Engineer: I'm looking at a binding site that is greasy in the middle and charged around the edge. A binder has to bury oily side chains there without stranding the target's lysines, glutamates and polar groups. The target is a response regulator receiver protein from Desulfococcus, and the binder is a 77-residue minibinder.
Target sequence: MVNPSPAPIELLLVDDEADFVSVLSKRLEKRGIRVTACLSGSDAVQEFLKKDFDVILLDLKMEFMDGIEVLKVVKETKPHIPVFMITGHGSVEEAQLGVDCGAVECLPKPYEIQDLLQKIQEAVSSRKESIHG
Starting binder sequence: SRYNMSPEEALALLEEVQALLAQGEKIDEKELEEIVKVTRQAPKAFALFLLKFMLNNIEDERMREFLRRVREEVEAQ

Computed backbone of the complex, before any changes:
């Protein structure tokens, strides 16, 4: 009897830069991650309330509804989902605010894809332990 | 738990908001007021999200003014 393979990681990627989203989505999908991409915080909230995700990658600075606002909604409604903030130009203060509001970590752009994959895999496998101890 | 609103409750409220907005120009003002009452009871960040979402999708000026006042009240909390 062959056991079924585990389901792929369901990842929500939120960033208002369409080219960045397209490139990163393709790289992650190449490594077996199922990516849902949103170009706005508003679309992201709609998506994660309708569908469970194993992890969220969330841009820190976005127009209209920034990453901290989205993070707070995640933690108010689905606090179990690990969230990584990503930033090209975030200040130390903004990065710390993300962590204080419950993000796992704030990661820089540009990124090393293997480092990102390792962090995603570690966060997903530790999820139950880190959300409510 | 840290939250008063379950994911199921949050999704249900979002779906009610989406159903209201799907009426477009025929949105009932009384129905909007009822949804806003429930929205005000949601956690602050989620309430603000729903209010912004409604504002982005409602064109009626009376309804928009009502939503702006509620948003200001929630932000001040």
């Amino acid at each position: 009897m062959v056991n079924p393979s585990p389901a792929p990681i369901e990842l929500l990627l939120v960033d208002d830069e369409a080219d960045f989203v397209s490139v990163l989505s393709k790289r992650l999908e190449k490594r077996g991650i199922r990516v849902t991409a949103c170009l706005s915080g508003s679309d992201a909230v709609q998506e994660f309330l309708k569908k469970d995700f194993d992890v969220i990658l969330l841009d820190l600075k976005m127009e209209f509804m920034d990453g901290i606002e989205v993070l707070k909604v995640v933690k108010e409604t689905k606090p179990h989902i690990p969230v990584f903030m990503i930033t090209g130009h975030g200040s130390v203060e903004e990065a710390q605010l993300g962590v204080d509001c419950g993000a796992v970590e704030c990661l820089p752009k540009p990124y090393e894809i293997q480092d990102l994959l390792q962090k995603i895999q570690e966060a997903v496998s530790s999820r139950k332990e880190s959300i409510h101890g | 738990s840290r939250y008063n609103m379950s994911p199921e409750e949050a999704l249900a409220l979002l779906e009610e908001v989406q159903a209201l907005l799907a009426q477009g120009e025929k949105i009932d003002e009384k129905e909007l007021e009822e949804i806003v009452k429930v929205t005000r009871q949601a956690p602050k960040a989620f309430a603000l999200f729903l209010l912004k979402f409604m504002l982005n999708n409602i064109e009626d000026e009376r309804m928009r003014e009502f939503l702006r006042r509620v948003r200001e009240e929630v932000e001040a909390q």
What holds the two together at the outset?

Analyst: Two binder helices do most of the work. On helix 1, L11 and A10 sit against target L49, while L14 and Q18 meet target Q46. On helix 3, F46 and F49 cover the greasy center, including target V45, L49, M65 and V73. K52 pairs with target E69, and the backbones of A45 and F46 hydrogen-bond to target E76. All of this, structures and outcomes alike, is computed by a prediction model, and no experiment has tested it.

Engineer: I'm planning to introduce M5L, A10F, L11I and P43L. What happens to binding?

Analyst: Predicted binding decreases sharply, so the parent sequence stays. In the parent, A10 and L11 on helix 1 touch target L49, P43 in a loop rests on target E76, and M5 only grazes E76. The model can't place this design reliably, so there are no new contacts to read. Added bulk at position 10 may be part of the trouble, but four substitutions arrive together.

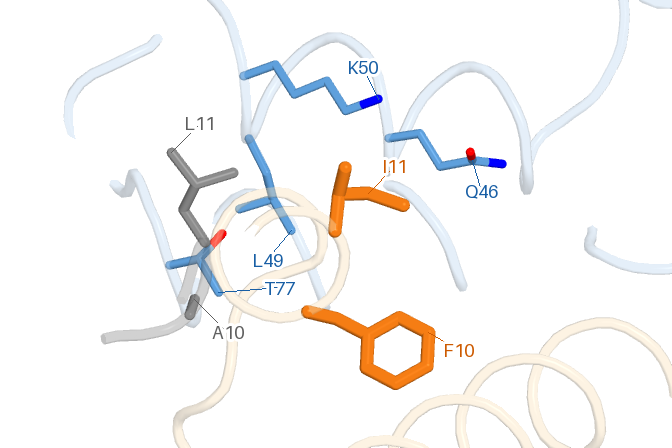
Close-up of A10F and L11I laid onto the earlier design's pose, with the old side chains gray, the new ones orange, and target Q46, L49, K50 and T77 blue. Only one of the repeated predictions is pictured each time, with dashes for its possible hydrogen bonds; the text counts only contacts that most of the models share.

Engineer: Would you be able to tell me whether L14M with F49A damages the interface between this binder and the target?

Analyst: Yes, predicted binding likely suffers badly, and the parent sequence is kept. On helix 3, F49 covers target S42, V45 and M65; A49 reaches only M65. On helix 1, M14 actually adds S42 and V45 to L14's contact with Q46. The binder also shifts on the target. Losing a large aromatic from the greasy center is the likelier cause, though the pair isn't separated.

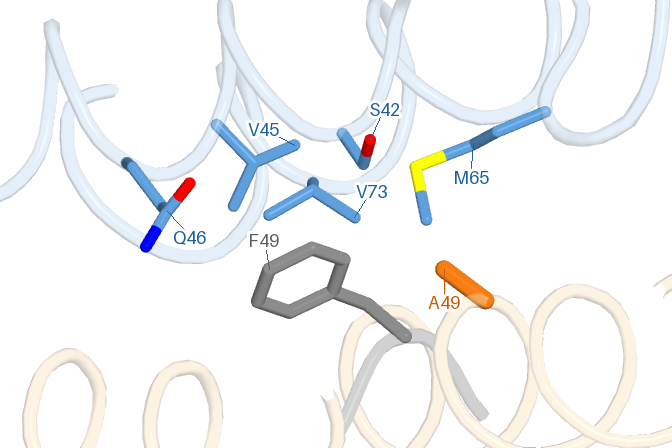
Close-up of F49A, with target S42, V45, Q46, M65 and V73.

Engineer: Should A10L with E15Q be avoided?

Analyst: No, the pair plainly boosts predicted binding, and this design becomes the parent sequence. Both residues are on helix 1. A10 touches target L49, and L10 covers L49 and T77. E15 has no steady partner, while Q15 just grazes target Q46. The larger oily side chain probably helps by burying more surface, but the two changes aren't tested apart.

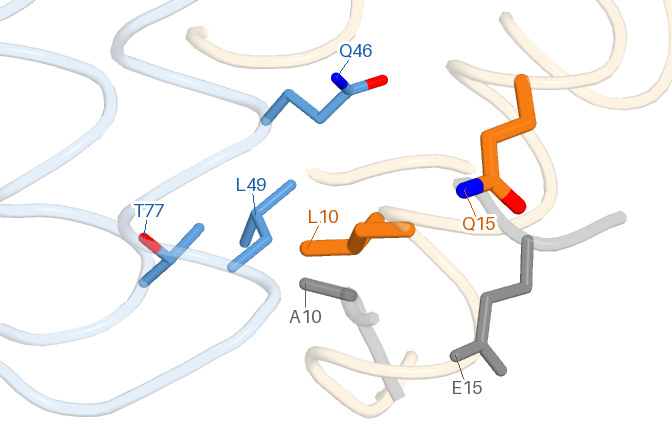
Close-up of A10L and E15Q, with target Q46, L49 and T77.

Engineer: I'm planning to introduce P7Y, L14T, Q15N and F53N. What happens to binding?

Analyst: Predicted binding decreases sharply, and the parent sequence stays. At the start of helix 1, Y7 gains target T77 while keeping P7's contact with K78. Further along, T14 keeps target Q46 but gives up V45, and N15 grazes Q46 as Q15 does. On helix 3, N53 swaps F53's packing on target S42 for a hydrogen bond. Smaller, more polar side chains at 14 and 53 may cost greasy contact, but the blame can't be divided.

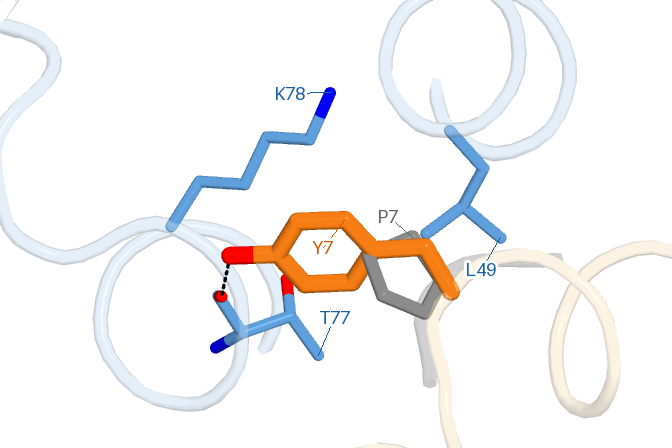
Close-up of P7Y, with target L49, T77 and K78.

Engineer: Would you be able to tell me whether L11M, Q18H, K44P and A45M damage the interface?

Analyst: Yes, predicted binding likely suffers severely, and the parent sequence is kept. On helix 1, L11 covers target Q46, L49 and K50, and Q18 hydrogen-bonds to Q46. At the start of helix 3, the backbones of K44 and A45 both hydrogen-bond to target E76. The model finds no dependable placement for the new design. Proline lacks the backbone N–H that other residues have, so K44P is a plausible contributor, not a proven one.

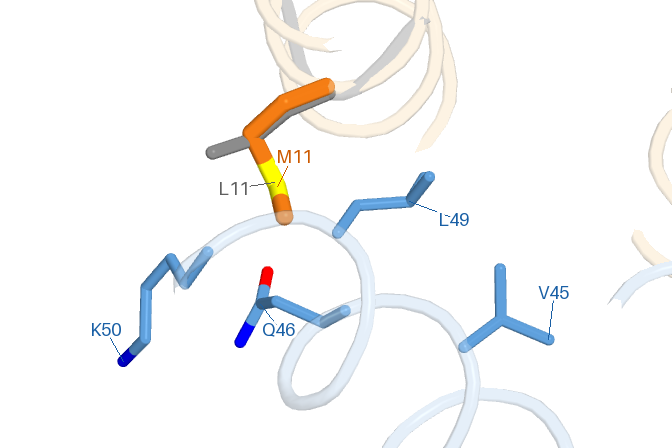
Close-up of L11M laid onto the earlier design's pose, with target V45, Q46, L49 and K50.

Engineer: Should P7E, L11F, P43Q and K52Y be avoided?

Analyst: Yes, as a set: predicted binding drops a long way, and the parent sequence stays. E7 gains a salt bridge to target K78, and F11 and Q43 keep the contacts of the residues they replace. The visible loss is on helix 3, where K52 forms a salt bridge with target E69 and Y52 keeps only M65. Tyrosine has no positive charge to offer E69, which may explain part of the fall.

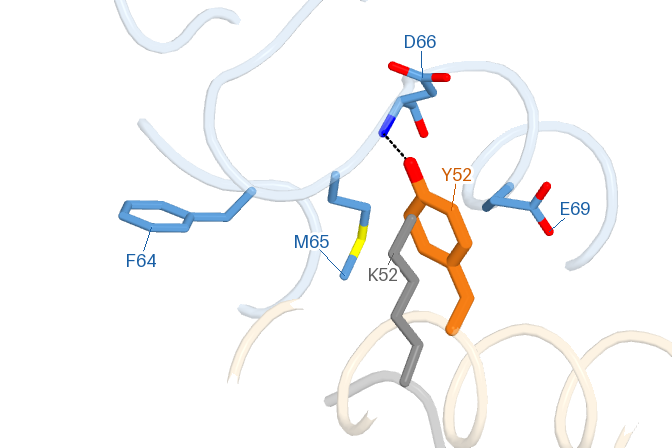
Close-up of K52Y, with target F64, M65, D66 and E69.

Engineer: I'm planning to introduce L14F, F49Y, K52R and F53Q. What happens to binding?

Analyst: Predicted binding decreases sharply, so the parent sequence stays. The binder shifts, and F14 on helix 1 loses L14's contacts with target V45 and Q46. On helix 3, Y49 hydrogen-bonds to the backbone of target S42 but leaves V73, R52 keeps the salt bridge to E69, and Q53 hydrogen-bonds to S42. L10 also lets go of target L49. The new polar contacts apparently don't repay the lost greasy ones, though no single substitution can be blamed.

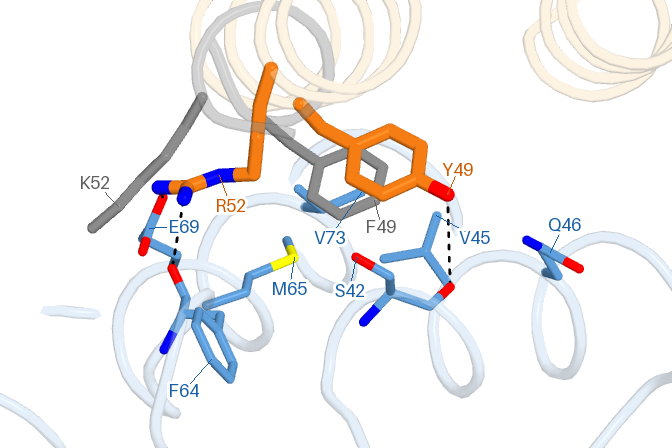
Close-up of F49Y and K52R, with target S42, V45, Q46, F64, M65, E69 and V73.

Engineer: Would you be able to tell me whether P7A with K30R damages the interface?

Analyst: No, predicted binding likely holds, about level with the parent sequence, which is retained. At the start of helix 1, P7 rests on target K78, while A7 only grazes L49. Residue 30, on helix 2, has no steady target contact as either lysine or arginine. The contact at position 7 seems to be worth little.

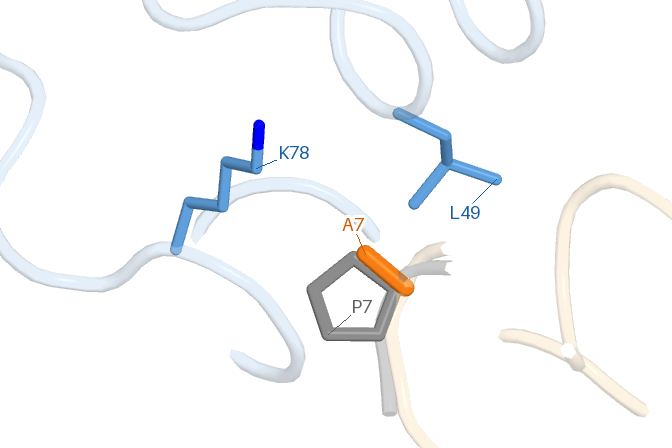
Close-up of P7A, with target L49 and K78.

Engineer: Should L11F with Q15R be avoided?

Analyst: Yes, predicted binding drops plainly, and the parent sequence stays. On helix 1, F11 touches the same target residues as L11: Q46, L49 and K50. R15 loses only Q15's faint touch on Q46. The contacts don't really explain the result. Phenylalanine's different size and shape may fit less well, but that is a guess.

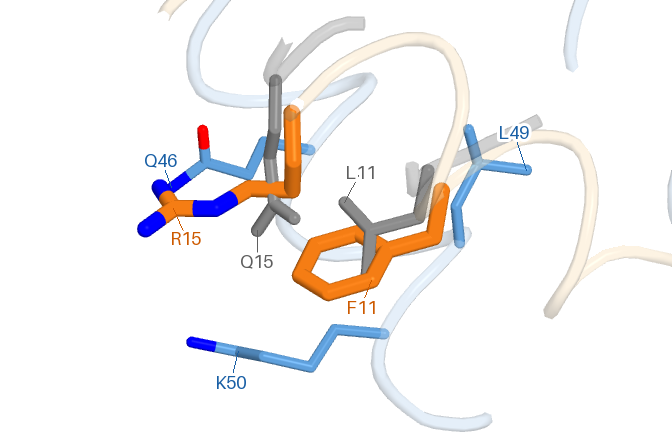
Close-up of L11F and Q15R, with target Q46, L49 and K50.

Engineer: I'm planning to introduce L10E, L11F, Q18N and K52L. What happens to binding?

Analyst: Predicted binding decreases plainly, and the parent sequence is kept. On helix 1, E10 still touches target L49 and hydrogen-bonds to T77, but it brings a negative charge near target E76. F11 and N18 keep their partners. On helix 3, L52 stays against target M65 and E69 without K52's salt bridge. Unfavorable charge at 10 and missing charge at 52 both fit the drop, and the design can't rank them.

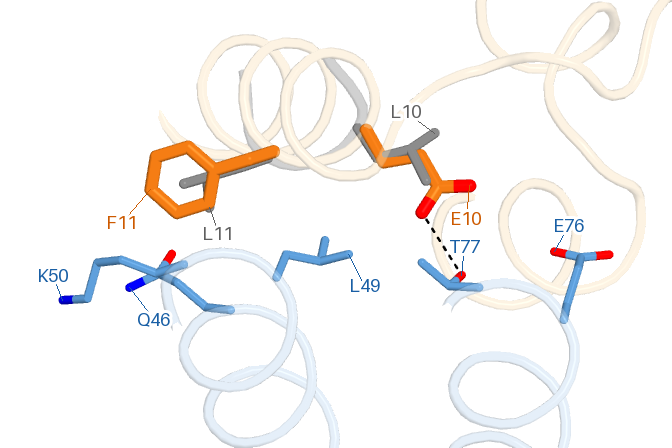
Close-up of L10E and L11F, with target Q46, L49, K50, E76 and T77.

Engineer: Would you be able to tell me whether K44H, A45V, F46K and N56I damage the interface?

Analyst: Yes, predicted binding likely suffers greatly, and the parent sequence stays. All four are on helix 3. H44 and V45 lose their backbone hydrogen bonds to target E76. K46 keeps its own, but its side chain leaves V45 and L49 for E76 and T77. I56 touches target F64 and M65 in place of N56's hydrogen bond to the F64 backbone. A charged side chain is a poor substitute for F46 in a greasy pocket, which probably contributes.

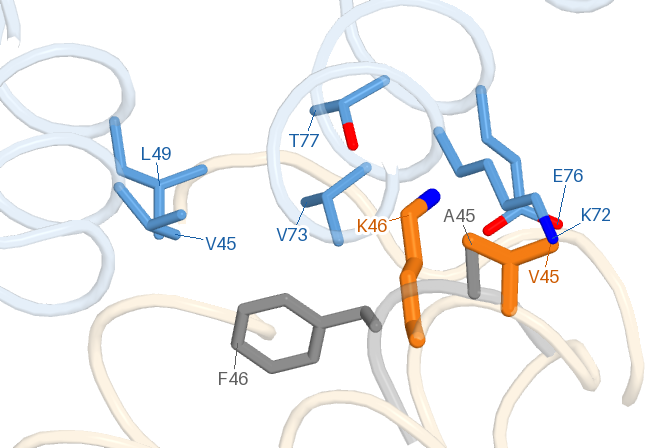
Close-up of A45V and F46K, with target V45, L49, K72, V73, E76 and T77.

Engineer: Should P7D with N57G be avoided?

Analyst: Not necessarily; the pair is predicted to be about neutral, and the parent sequence is retained. D7, at the start of helix 1, trades P7's packing on target K78 for a salt bridge to it and also touches L49. Position 57, on helix 3, has no steady target contact before or after. The new charge pair seems to add little overall, perhaps because it sits at the edge.

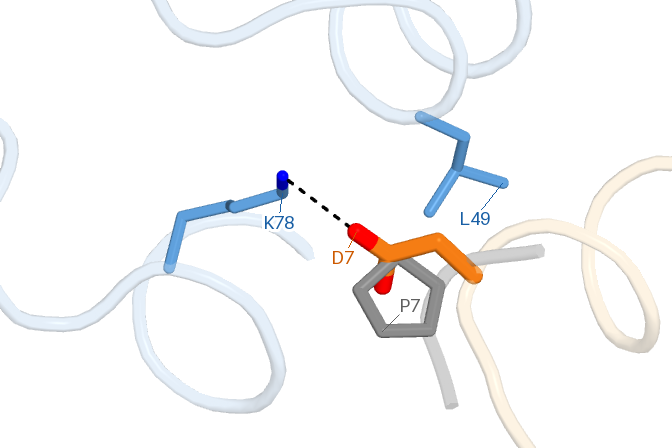
Close-up of P7D, with target L49 and K78.

Engineer: I'm planning to introduce L11Q, Q15K, A45V and F49Y. What happens to binding?

Analyst: Predicted binding decreases sharply, and the parent sequence stays. The model gives no trustworthy placement, so the new contacts can't be read. At stake are L11's hold on target Q46, L49 and K50 from helix 1, and, from helix 3, A45's contacts with K72, V73 and E76 and F49's with S42, V45, M65 and V73. Putting polar glutamine in place of greasy L11 is one plausible cause among four.

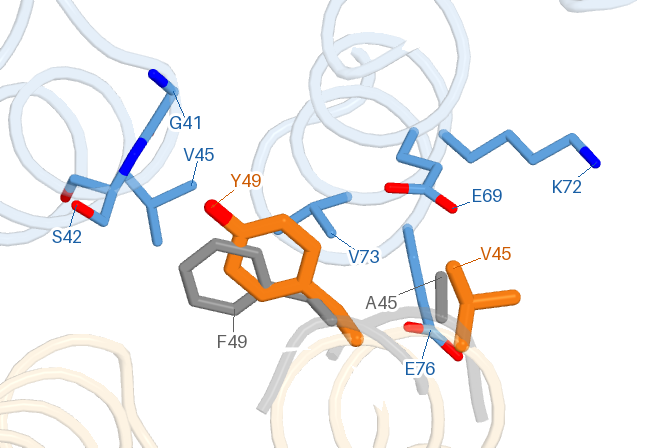
Close-up of A45V and F49Y, with target G41, S42, V45, E69, K72, V73 and E76.

Engineer: Would you be able to tell me whether L11F, K44Y, F46Q and F49Y damage the interface?

Analyst: Yes, predicted binding likely suffers heavily, and the parent sequence is kept. On helix 1, F11 loses target Q46. On helix 3, Y44 and Q46 of the binder keep their backbone hydrogen bonds to target E76, but the new glutamine side chain bonds to T77 instead of covering V45 and L49. Y49 gives up S42. Swapping an oily side chain for a polar one at 46 likely hurts, alongside the other changes.

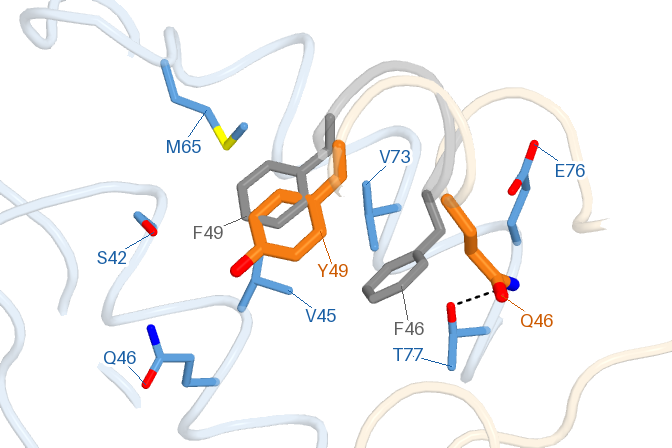
Close-up of F46Q and F49Y, with target S42, V45, Q46, M65, V73, E76 and T77.

Engineer: Should F53H with V70A be avoided?

Analyst: Not necessarily; predicted binding is about unchanged, and the parent sequence stays. On helix 3, H53 rests on target S42 just as F53 does. The binder's residue 70, on helix 4, has no steady target contact either way. Histidine is also a flat ring, which may be why it substitutes acceptably.

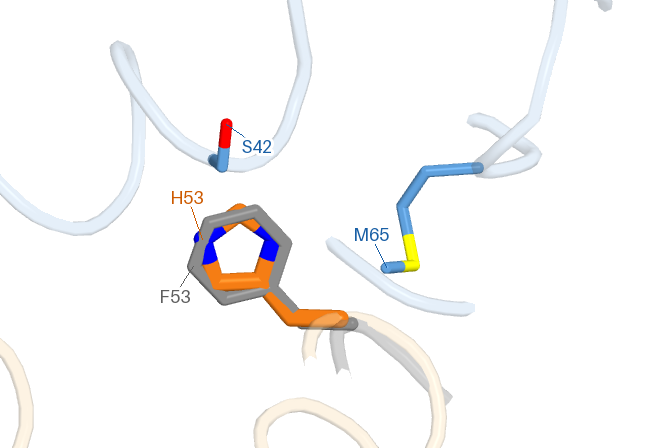
Close-up of F53H, with target S42 and M65.

Engineer: I'm planning to introduce L10H, L11A, Q15M and N56R. What happens to binding?

Analyst: Predicted binding decreases sharply, so the parent sequence stays. On helix 1, H10 keeps target L49 and T77, but A11 barely reaches L49 and loses Q46 and K50. M15 has no steady partner. On helix 3, R56 touches target F64 without N56's hydrogen bond to its backbone. Alanine is probably too small to fill L11's place, though the other changes may share the cost.

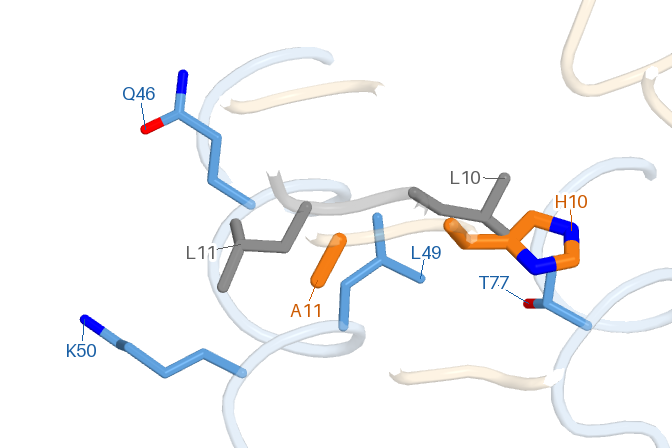
Close-up of L10H and L11A, with target Q46, L49, K50 and T77.

Engineer: Would you be able to tell me whether L14F, Q18N, E25P and E59K damage the interface?

Analyst: No, they likely benefit predicted binding by a plain margin, and this design becomes the parent sequence. On helix 1, F14 keeps target V45 and Q46 and adds S42, while N18 keeps Q18's hydrogen bond to Q46. Loop positions 25 and 59 have no steady target contact before or after. The bigger aromatic at 14 may bury more surface, but L14F appeared earlier in a losing set, so its value seems to depend on its companions.

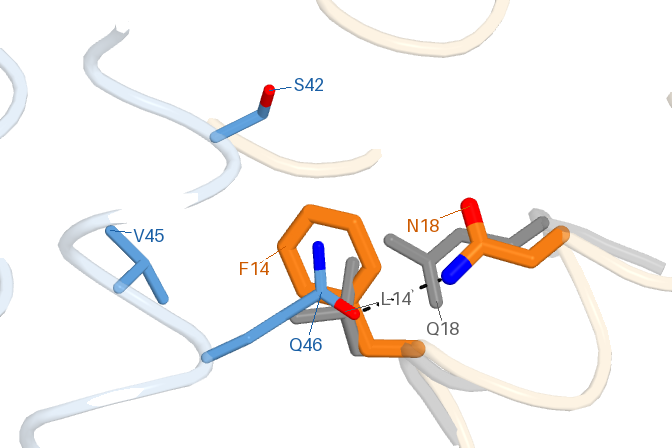
Close-up of L14F and Q18N, with target S42, V45 and Q46.

Engineer: Should N18H with F46V be avoided?

Analyst: Yes, predicted binding drops plainly, and the parent sequence stays. On helix 1, H18 keeps target Q46 and adds a hydrogen bond to S42. On helix 3, V46 keeps the backbone bond to target E76, but its side chain loses V45, L49 and V73. Valine is oily but smaller than phenylalanine, so it probably leaves the pocket underfilled.

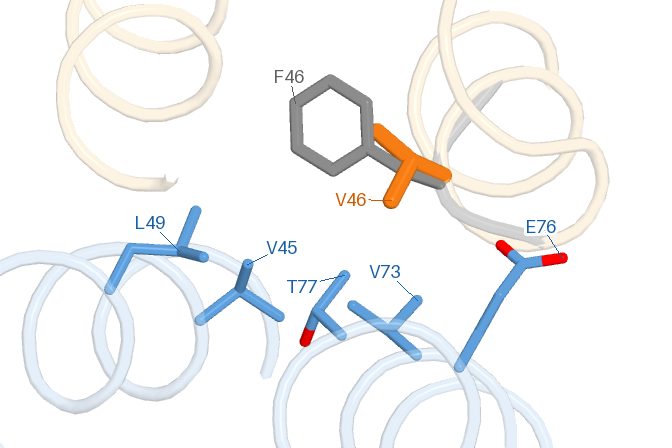
Close-up of F46V, with target V45, L49, V73, E76 and T77.

Engineer: Which design comes out best overall?

Analyst: The one carrying A10L, E15Q, L14F, Q18N, E25P and E59K. It is predicted to be far better than the starting design, with a confidently modelled interface.
Best binder sequence: SRYNMSPEELLALFQEVNALLAQGPKIDEKELEEIVKVTRQAPKAFALFLLKFMLNNIKDERMREFLRRVREEVEAQ

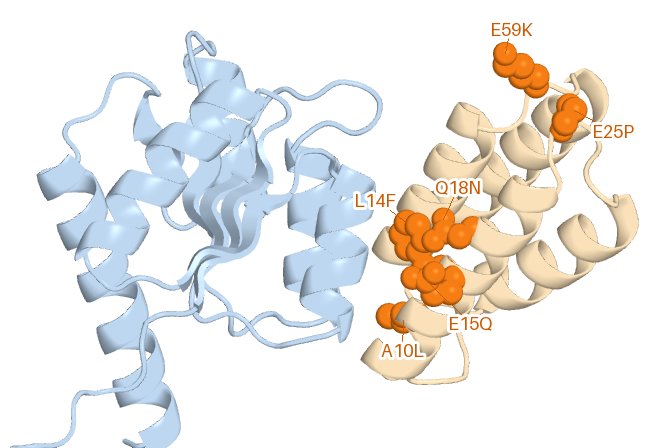
The whole final complex, with the target pale blue, the binder pale orange, and the side chains that differ from the start shown as orange spheres.

Engineer: What does this target want from a binder?

Analyst: The predictions favor large, oily side chains over the greasy center. On helix 3, that means phenylalanine at 46 and 49: lysine, glutamine and valine at 46, and alanine and tyrosine at 49, all appear only in losing sets. On helix 1, they favor leucine at 10 and 11. Every replacement of L11 falls in a losing set, even F11 with its contacts intact. Phenylalanine at 14 works in the best design but not in every setting.

Around the rim, the predictions favor lysine at 52, facing target E69. Arginine keeps that salt bridge yet appears only in a losing set, so charge alone may not be enough. They also favor asparagine at 56, near target F64, and a small polar residue at 18, where glutamine or asparagine reaches target Q46. K44 and A45 are best left alone, since their backbones hold target E76 and every set that changes them loses.

Positions 7 and 53 look more forgiving: P7A, P7D and F53H are each roughly neutral in their pairs. The things to avoid are polar or undersized side chains over the greasy center, and negative charge near target E76. Most substitutions were tested in groups, so these are leanings rather than isolated effects.